The target is a DNA-binding transcriptional regulator of the MerR family, possibly a single domain of it: MLIGEFARRAGLSQDTVRFYVRKGLLAPQSGARGGRNPYQIFSERDMSTALMIRFAQSLGMPLREIAAIASELLREGLSAEREIAIIDTQVARLEQKAAELAKLLDYLHAKRNWMARGKPGDEPRFSGDDLCLTEIATPASSRATVMATEEDQGA

The starting design is a minibinder of 93 residues: FPDFFDLLEKAARQGSFSLVRLFIQLMLLAPSDDPRERRRKREALRRLRSGTLEGMLAAARVGLRSSGASDEEVERIMRAITRSWREAARRRR

Computed backbone of the complex, before any changes:
């Protein structure tokens, strides 16, 4: 399958798929018989690899760590103690994200209630430093622009 | 990056069943445009949740075939899962 279909099925942007290829995480075949065509052909095996990487990244695991763990497993295997340590690290990362989400939910509830009461007094503020970094790492369009033009919901 | 089927086979040979289950789940969660394949994957996920060797092998077969594994790769990985499962069962005495 070509990059467009692959990205759609994997739930990834095409830029993310190209990034995985550049980092050597995916190795698609080069396309086009008889030409110097740069397009890439992805397999169902590539899909399984991409989903594994996406899953690990969703748990907060850096790509370098994903690649290192995979290489360790293939070369010598993982001890039970090493597997537990990996799981413990992921649990701690998920607990941190849950705490950040809880802070965001508290803020949103406070803001909704403040607006519903006619905006009495000071506007609730989002004060989590870690959540500020998360907001920056989610490069959606400017919130001010979105609020100004609700009907313009483009990417 | 290591081949996904090589990683799965290695995890199976080690008896790392949490990793084996994870890899099977990832193959079964891969979206498909074929309604029959989607139905087979949903059934396989249900069988995987049973926690039995039979359920795991049935789910592995569906996941591997849908991911483009050859018949030889399917059988090799299923043998690795079965051998390691039986070895782990012996250790629980």
């Amino acid at each position: 399958m070509l990059i467009g279909e692959f990205a759609r099925r994997a739930g990834l942007s095409q830029d993310t798929v190209r990034f995985y290829v550049r980092k050597g995480l995916l190795a698609p075949q080069s396309g086009a018989r008889g030409g110097r065509n740069p397009y890439q052909i992805f397999s169902e095996r590539d899909m399984s690899t991409a989903l594994m990487i996406r899953f690990a990244q969703s748990l907060g695991m850096p790509l370098r760590e994903i690649a290192a763990i995979a290489s360790e497993l293939l070369r010598e295997g993982l001890s039970a103690e090493r597997e537990i340590a990996i799981i413990d690290t992921q649990v701690a990362r998920l607990e941190q994200k849950a705490a950040e989400l809880a802070k965001l939910l508290d803020y949103l509830h406070a803001k909704r209630n403040w607006m519903a009461r006619g905006k009495p007094g000071d506007e609730p503020r989002f004060s989590g430093d870690d959540l500020c970094l998360t907001e920056i790492a989610t490069p959606a369009s400017s919130r001010a622009t979105v609020m100004a033009t609700e009907e313009d919901q483009g990417a | 990056f290591p081949d996904f089927f090589d990683l799965l086979e290695k995890a199976a040979r080690q008896g790392s069943f949490s990793l084996v289950r994870l890899f099977i789940q990832l193959m079964l969660l891969a979206p498909s445009d074929d309604p029959r394949e989607r139905r087979r994957k949903r059934e396989a996920l249900r069988r995987l949740r049973s926690g039995t060797l039979e359920g795991m092998l049935a789910a592995a077969r569906v996941g591997l075939r849908s991911s483009g594994a050859s018949d030889e790769e399917v059988e090799r990985i299923m043998r690795a899962i079965t051998r390691s499962w039986r070895e782990a069962a012996r250790r629980r005495r």

The site is mostly helical. The target offers a hydrophobic surface that includes M52, F55, A70, L73 and L74, along with charged residues such as R9, E44, R45 and E83. The binder meets it mainly with its N-terminal loop and first two helices, with further contacts from helices 4 and 5.

All structures and effects on binding here are computed, and none has been tested by experiment. Each trial makes one swap in the parent, the best design so far.

## Trial 1: E73->P

When you put E73->P into the binder, predicted affinity for the target falls sharply. In the parent, E73 sits in helix 5 and forms a salt bridge with target R45. The variant has no reliable bound structure, so the cause must be inferred. Proline removes the negative charge and lacks the backbone NH that a helix uses for hydrogen bonding, and either could matter. E73 stays.

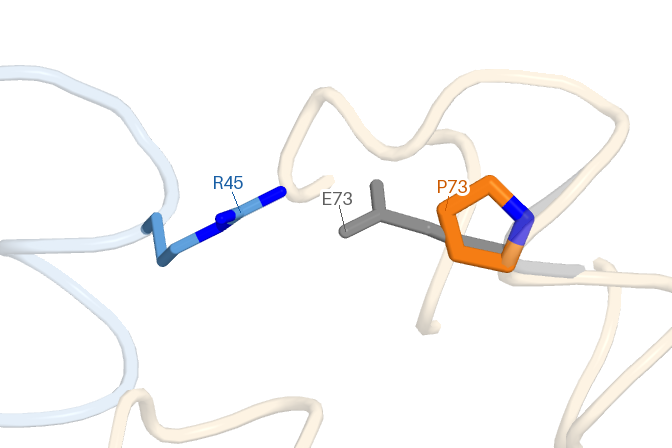
E73->P laid onto the parent's pose, with the old side chain in gray, the new one in orange and target R45 in blue. These views use one predicted model apiece and draw its polar contacts as dashes; the text follows the consensus of the predictions, so the two can differ.

## Trial 2: Q14->R

The sequence containing Q14->R is predicted to bind much more loosely. Q14, in binder helix 1, rests against target G77 and hydrogen bonds to the backbone of target L78. Where the arginine would settle is uncertain, but its longer, charged side chain probably fits this target loop less well than a neutral amide. The swap is dropped.

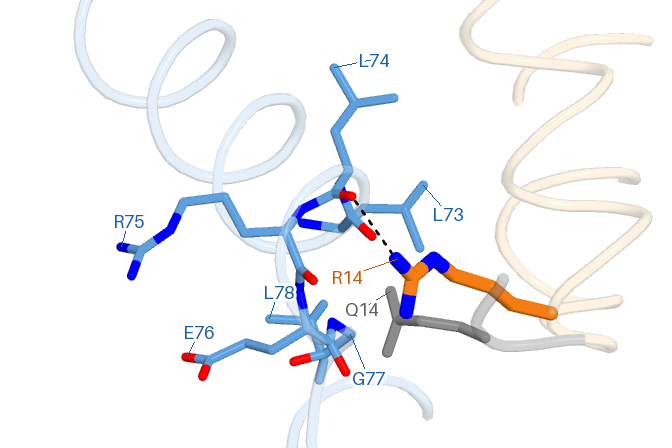
Q14->R with target L73, L74, R75, E76, G77 and L78.

## Trial 3: A11->F

For predicted binding, A11->F is very harmful. A11 in binder helix 1 only grazes target L73, and the variant cannot be placed on the target with confidence. A light contact need not mean spare room, and an aromatic ring may crowd a space that suits a methyl group. The parent keeps A11.

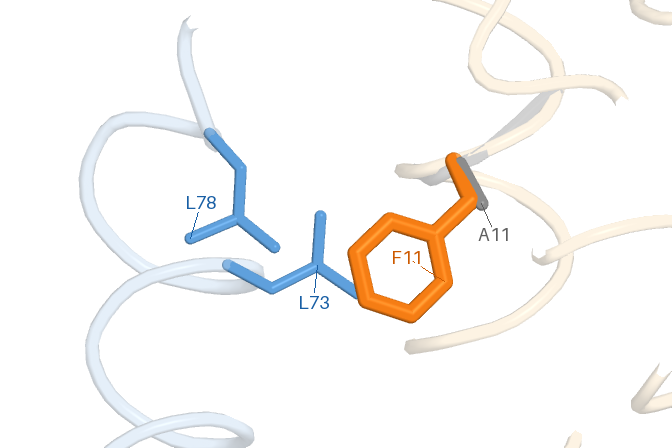
A11->F overlaid on the parent's pose, with target L73 and L78.

## Trial 4: F1->M

Put F1->M into the binder, and computed affinity drops steeply. Although it begins the binder chain, F1 nestles among target L25, T49, M52, I53, I66, A67 and A70, and its backbone hydrogen bonds to that of target G24. No dependable pose emerges with methionine. It is also hydrophobic, but a slim, flexible chain probably cannot fill this pocket as a rigid ring does. F1 is retained.

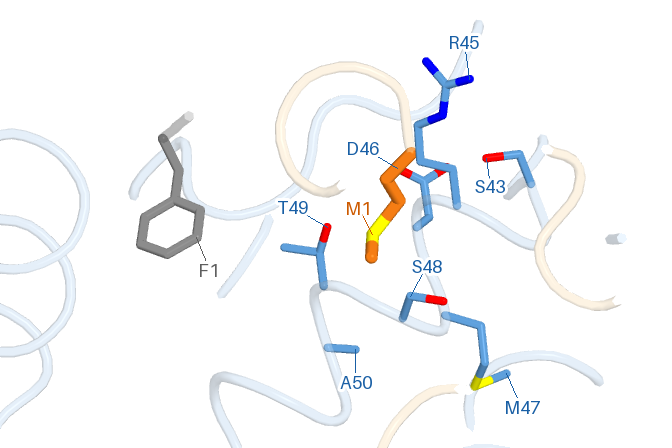
F1->M laid onto the parent's pose, with target S43, R45, D46, M47, S48, T49 and A50.

## Trial 5: F4->E

The design carrying F4->E is expected to bind far more weakly. F4 in binder helix 1 lies against target S48 and M52, while the contacts of glutamate are unresolved. The likely cost is the loss of nonpolar cover for M52, together with the partial burial of a carboxylate that prefers water. The parent is unchanged.

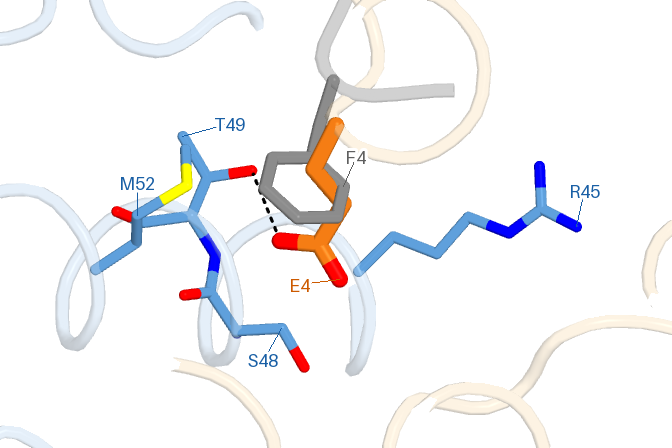
F4->E with target R45, S48, T49 and M52.

## Trial 6: K10->L

For modelled binding, K10->L is a large setback. K10 in binder helix 1 leans on target L73 and L74, a reminder that much of lysine is hydrocarbon. Leucine seems a natural partner for these residues, yet it yields no convincing complex, and the parent's contacts do not explain why. Lysine's reach or charge may matter. K10 remains.

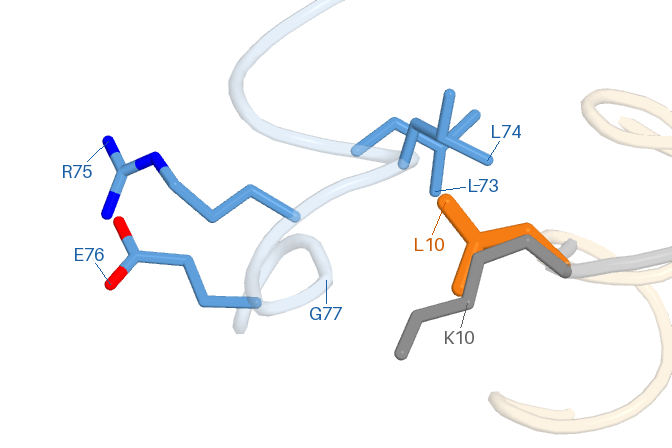
K10->L overlaid on the parent's pose, with target L73, L74, R75, E76 and G77.

## Trial 7: F1->Y

When you put F1->Y into the binder, predicted affinity falls a long way. Tyrosine keeps the ring that F1 sets among target L25, I66, A70 and their neighbors, but the variant's placement becomes uncertain. The added hydroxyl may lack room or a hydrogen bond partner there. Taken with the methionine result, this suggests a pocket closely matched to phenylalanine, which stays.

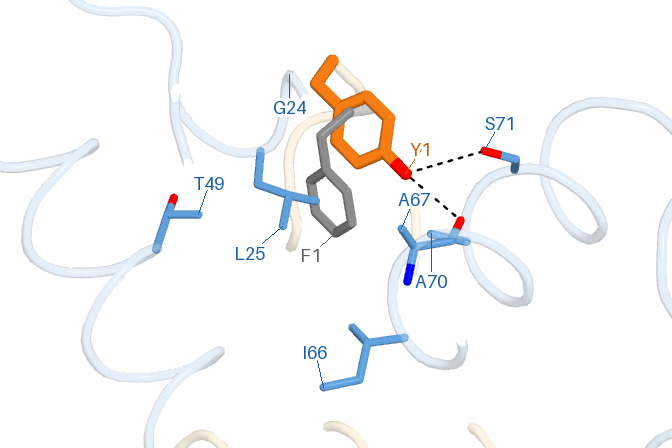
F1->Y with target G24, L25, T49, I66, A67, A70 and S71.

## Trial 8: F5->D

The sequence containing F5->D is computed to bind much less tightly. F5 in binder helix 1 lies against target R45. Aspartate could in principle pair with that arginine, but no trustworthy pose supports this. R45 already has acidic partners in binder D3 and E73, so a broad aromatic face may serve it better than another charge. The swap is discarded.

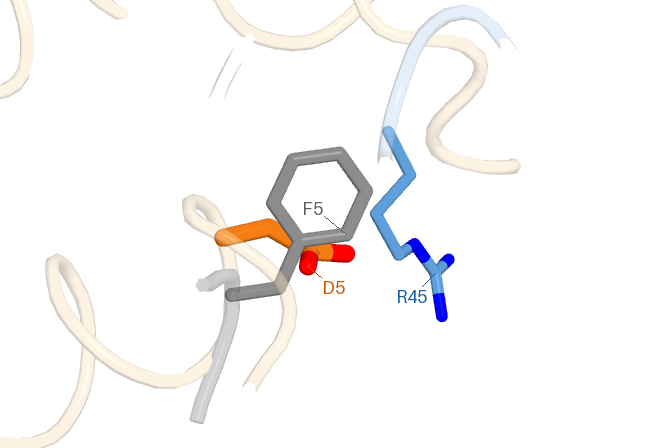
F5->D laid onto the parent's pose, with target R45.

## Trial 9: A11->N

For predicted binding, A11->N is strongly detrimental. The parent's alanine just brushes target L73, and the variant has no well-defined position on the target. Asparagine is polar and less suited to a helix, but what it shares with the phenylalanine tried earlier is greater size than alanine. Limited room would account for both results. A11 is kept.

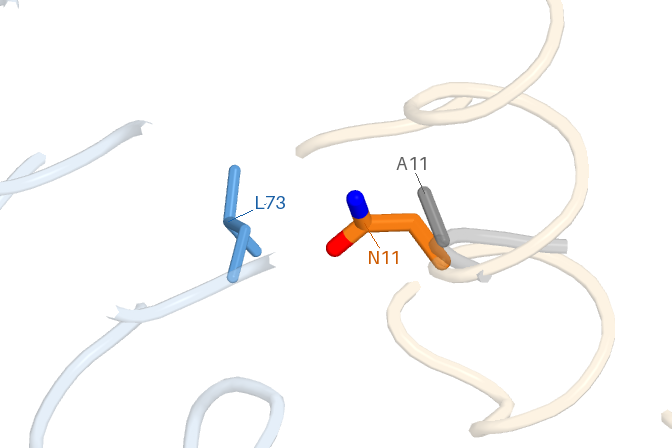
A11->N with target L73.

## Trial 10: F23->Y

With F23->Y in the binder, expected affinity drops sharply. F23 in binder helix 2 contacts target M52. The tyrosine's contacts cannot be read reliably, but a hydroxyl plausibly adds unwelcome length and polarity beside this hydrophobic surface. The parent carries on.

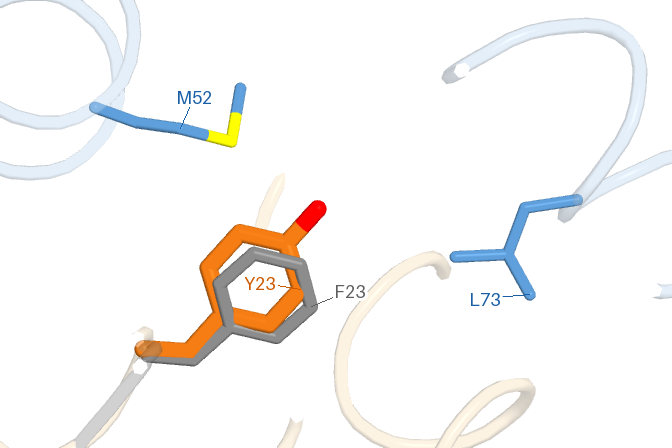
F23->Y overlaid on the parent's pose, with target M52 and L73.

## Trial 11: F5->H

The sequence with F5->H is predicted to hold the target far more loosely. Histidine keeps a ring where binder F5 meets target R45, but the resulting complex is poorly defined. Like aspartate, it is smaller and more polar than phenylalanine, which suggests that this position needs a large nonpolar face. The swap is not kept.

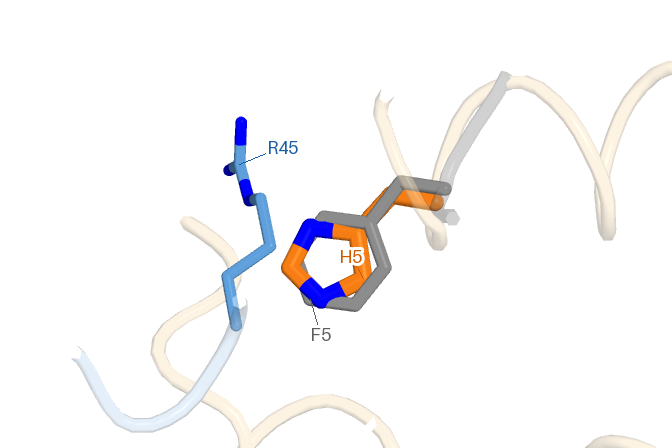
F5->H laid onto the parent's pose, with target R45.

## Trial 12: G68->D

For predicted binding, G68->D is very beneficial. G68, in the binder loop between helices 4 and 5, hardly reaches target E44 and R45, whereas D68 rests against E44. Elsewhere, binder L19 gains contact with target E83, binder F23 with target L73, and binder L26 with target L51. Binder S67 loses its backbone hydrogen bond to target R45.

Aspartate and glutamate are both negative, so attraction between them cannot be the explanation. Replacing a flexible glycine may instead reshape or steady the loop and let helix 2 settle more fully against the target. This variant becomes the parent.

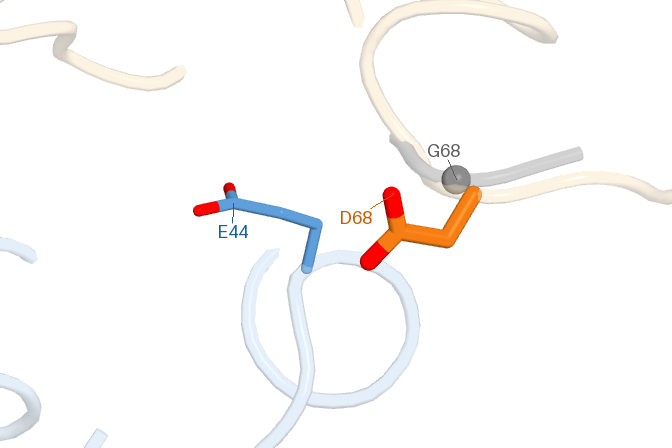
G68->D with target E44.

## Trial 13: F5->H

When you put F5->H into the parent that now carries D68, computed affinity falls steeply. The swap again replaces the phenyl ring that lies against target R45, and again no credible pose results. The preference for phenylalanine seems to survive the change in the loop, and F5 stays.

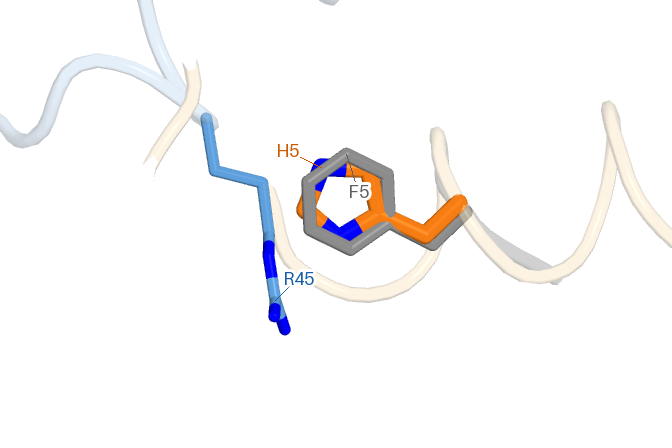
F5->H overlaid on the pose of the D68 parent, with target R45.

## Trial 14: F23->M

The sequence containing F23->M is predicted to bind more tightly. In the parent, F23 touches target M52 and L73. M23 only skims M52, and the contact between binder L19 and target E83 also disappears, so the contacts alone do not explain the gain.

Together with the tyrosine result on the earlier parent, this suggests a tight spot where a slender, adaptable nonpolar chain fits more easily than a ring. M23 joins D68 in the new parent.

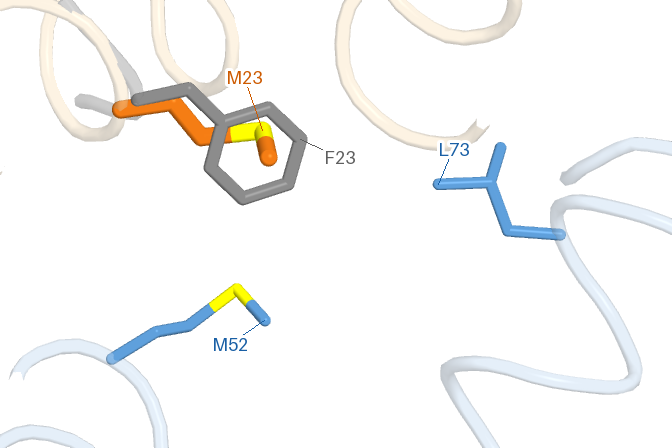
F23->M with target M52 and L73.

## Trial 15: D68->T

For modelled binding, D68->T is highly damaging. Binder D68 lies against target E44, while the threonine variant cannot be positioned reliably. Simply having a side chain in place of glycine is apparently not enough. Aspartate's shape or charge may support a loop conformation that neither glycine nor branched threonine favors. D68 is retained.

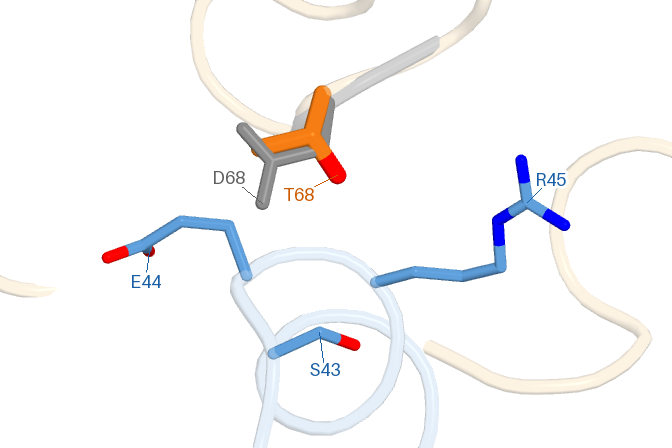
D68->T laid onto the parent's pose, with target S43, E44 and R45.

## Trial 16: Q14->F

Put Q14->F into the binder, and predicted affinity falls greatly. In this parent, Q14 hydrogen bonds to target E83 and to the backbone of target L78. The variant's pose is uncertain, but a phenylalanine side chain can make neither bond. Since arginine also fares poorly, the site probably favors both the length and the amide group of glutamine. Q14 stays.

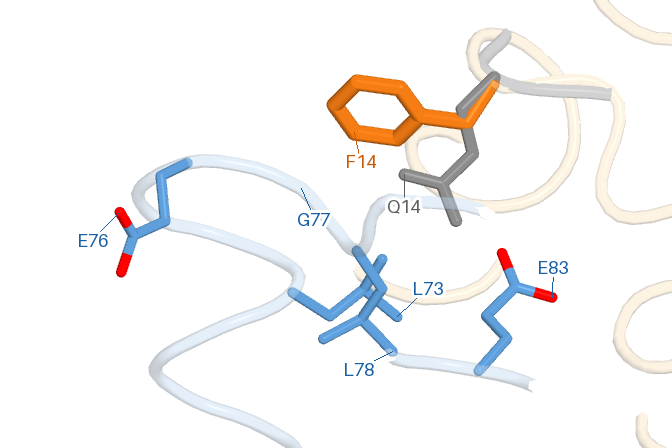
Q14->F with target L73, E76, G77, L78 and E83.

## What this target wants

The best design carries G68->D and F23->M, and is predicted to bind far better than the start, with a confidently modelled interface: FPDFFDLLEKAARQGSFSLVRLMIQLMLLAPSDDPRERRRKREALRRLRSGTLEGMLAAARVGLRSSDASDEEVERIMRAITRSWREAARRRR

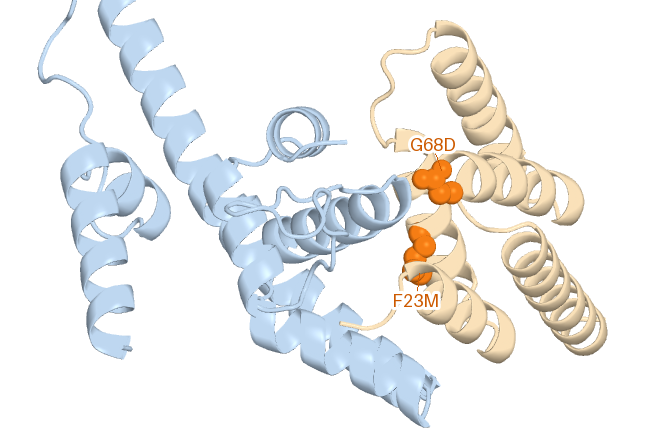
The whole final complex, with the target in pale blue, the binder in pale orange and the side chains from G68->D and F23->M as orange spheres.

The predictions favor a closely fitted hydrophobic interface. Binder F1 fills the pocket around target L25, I53 and I66, binder F4 covers target M52, and binder K10 reaches target L73. Binder P2, L7, L22 and L26 add nonpolar contacts, though no swap tests them. Smaller side chains have their place too, with alanine preferred at binder position 11 and methionine at 23.

Among the polar parts of the site, the predictions favor meeting target R45 with an aromatic ring from binder F5 and a carboxylate from binder E73. They also favor glutamine at binder position 14, bonding to target L78 and E83, and aspartate in the binder loop at 68.

They argue against polar replacements for the binder's interface phenylalanines, even by a single hydroxyl, and against added bulk at 11 or 14, threonine at 68 and proline at 73. Hydrophobicity alone is a poor guide, since methionine at binder position 1 and leucine at 10 both sharply weaken predicted binding.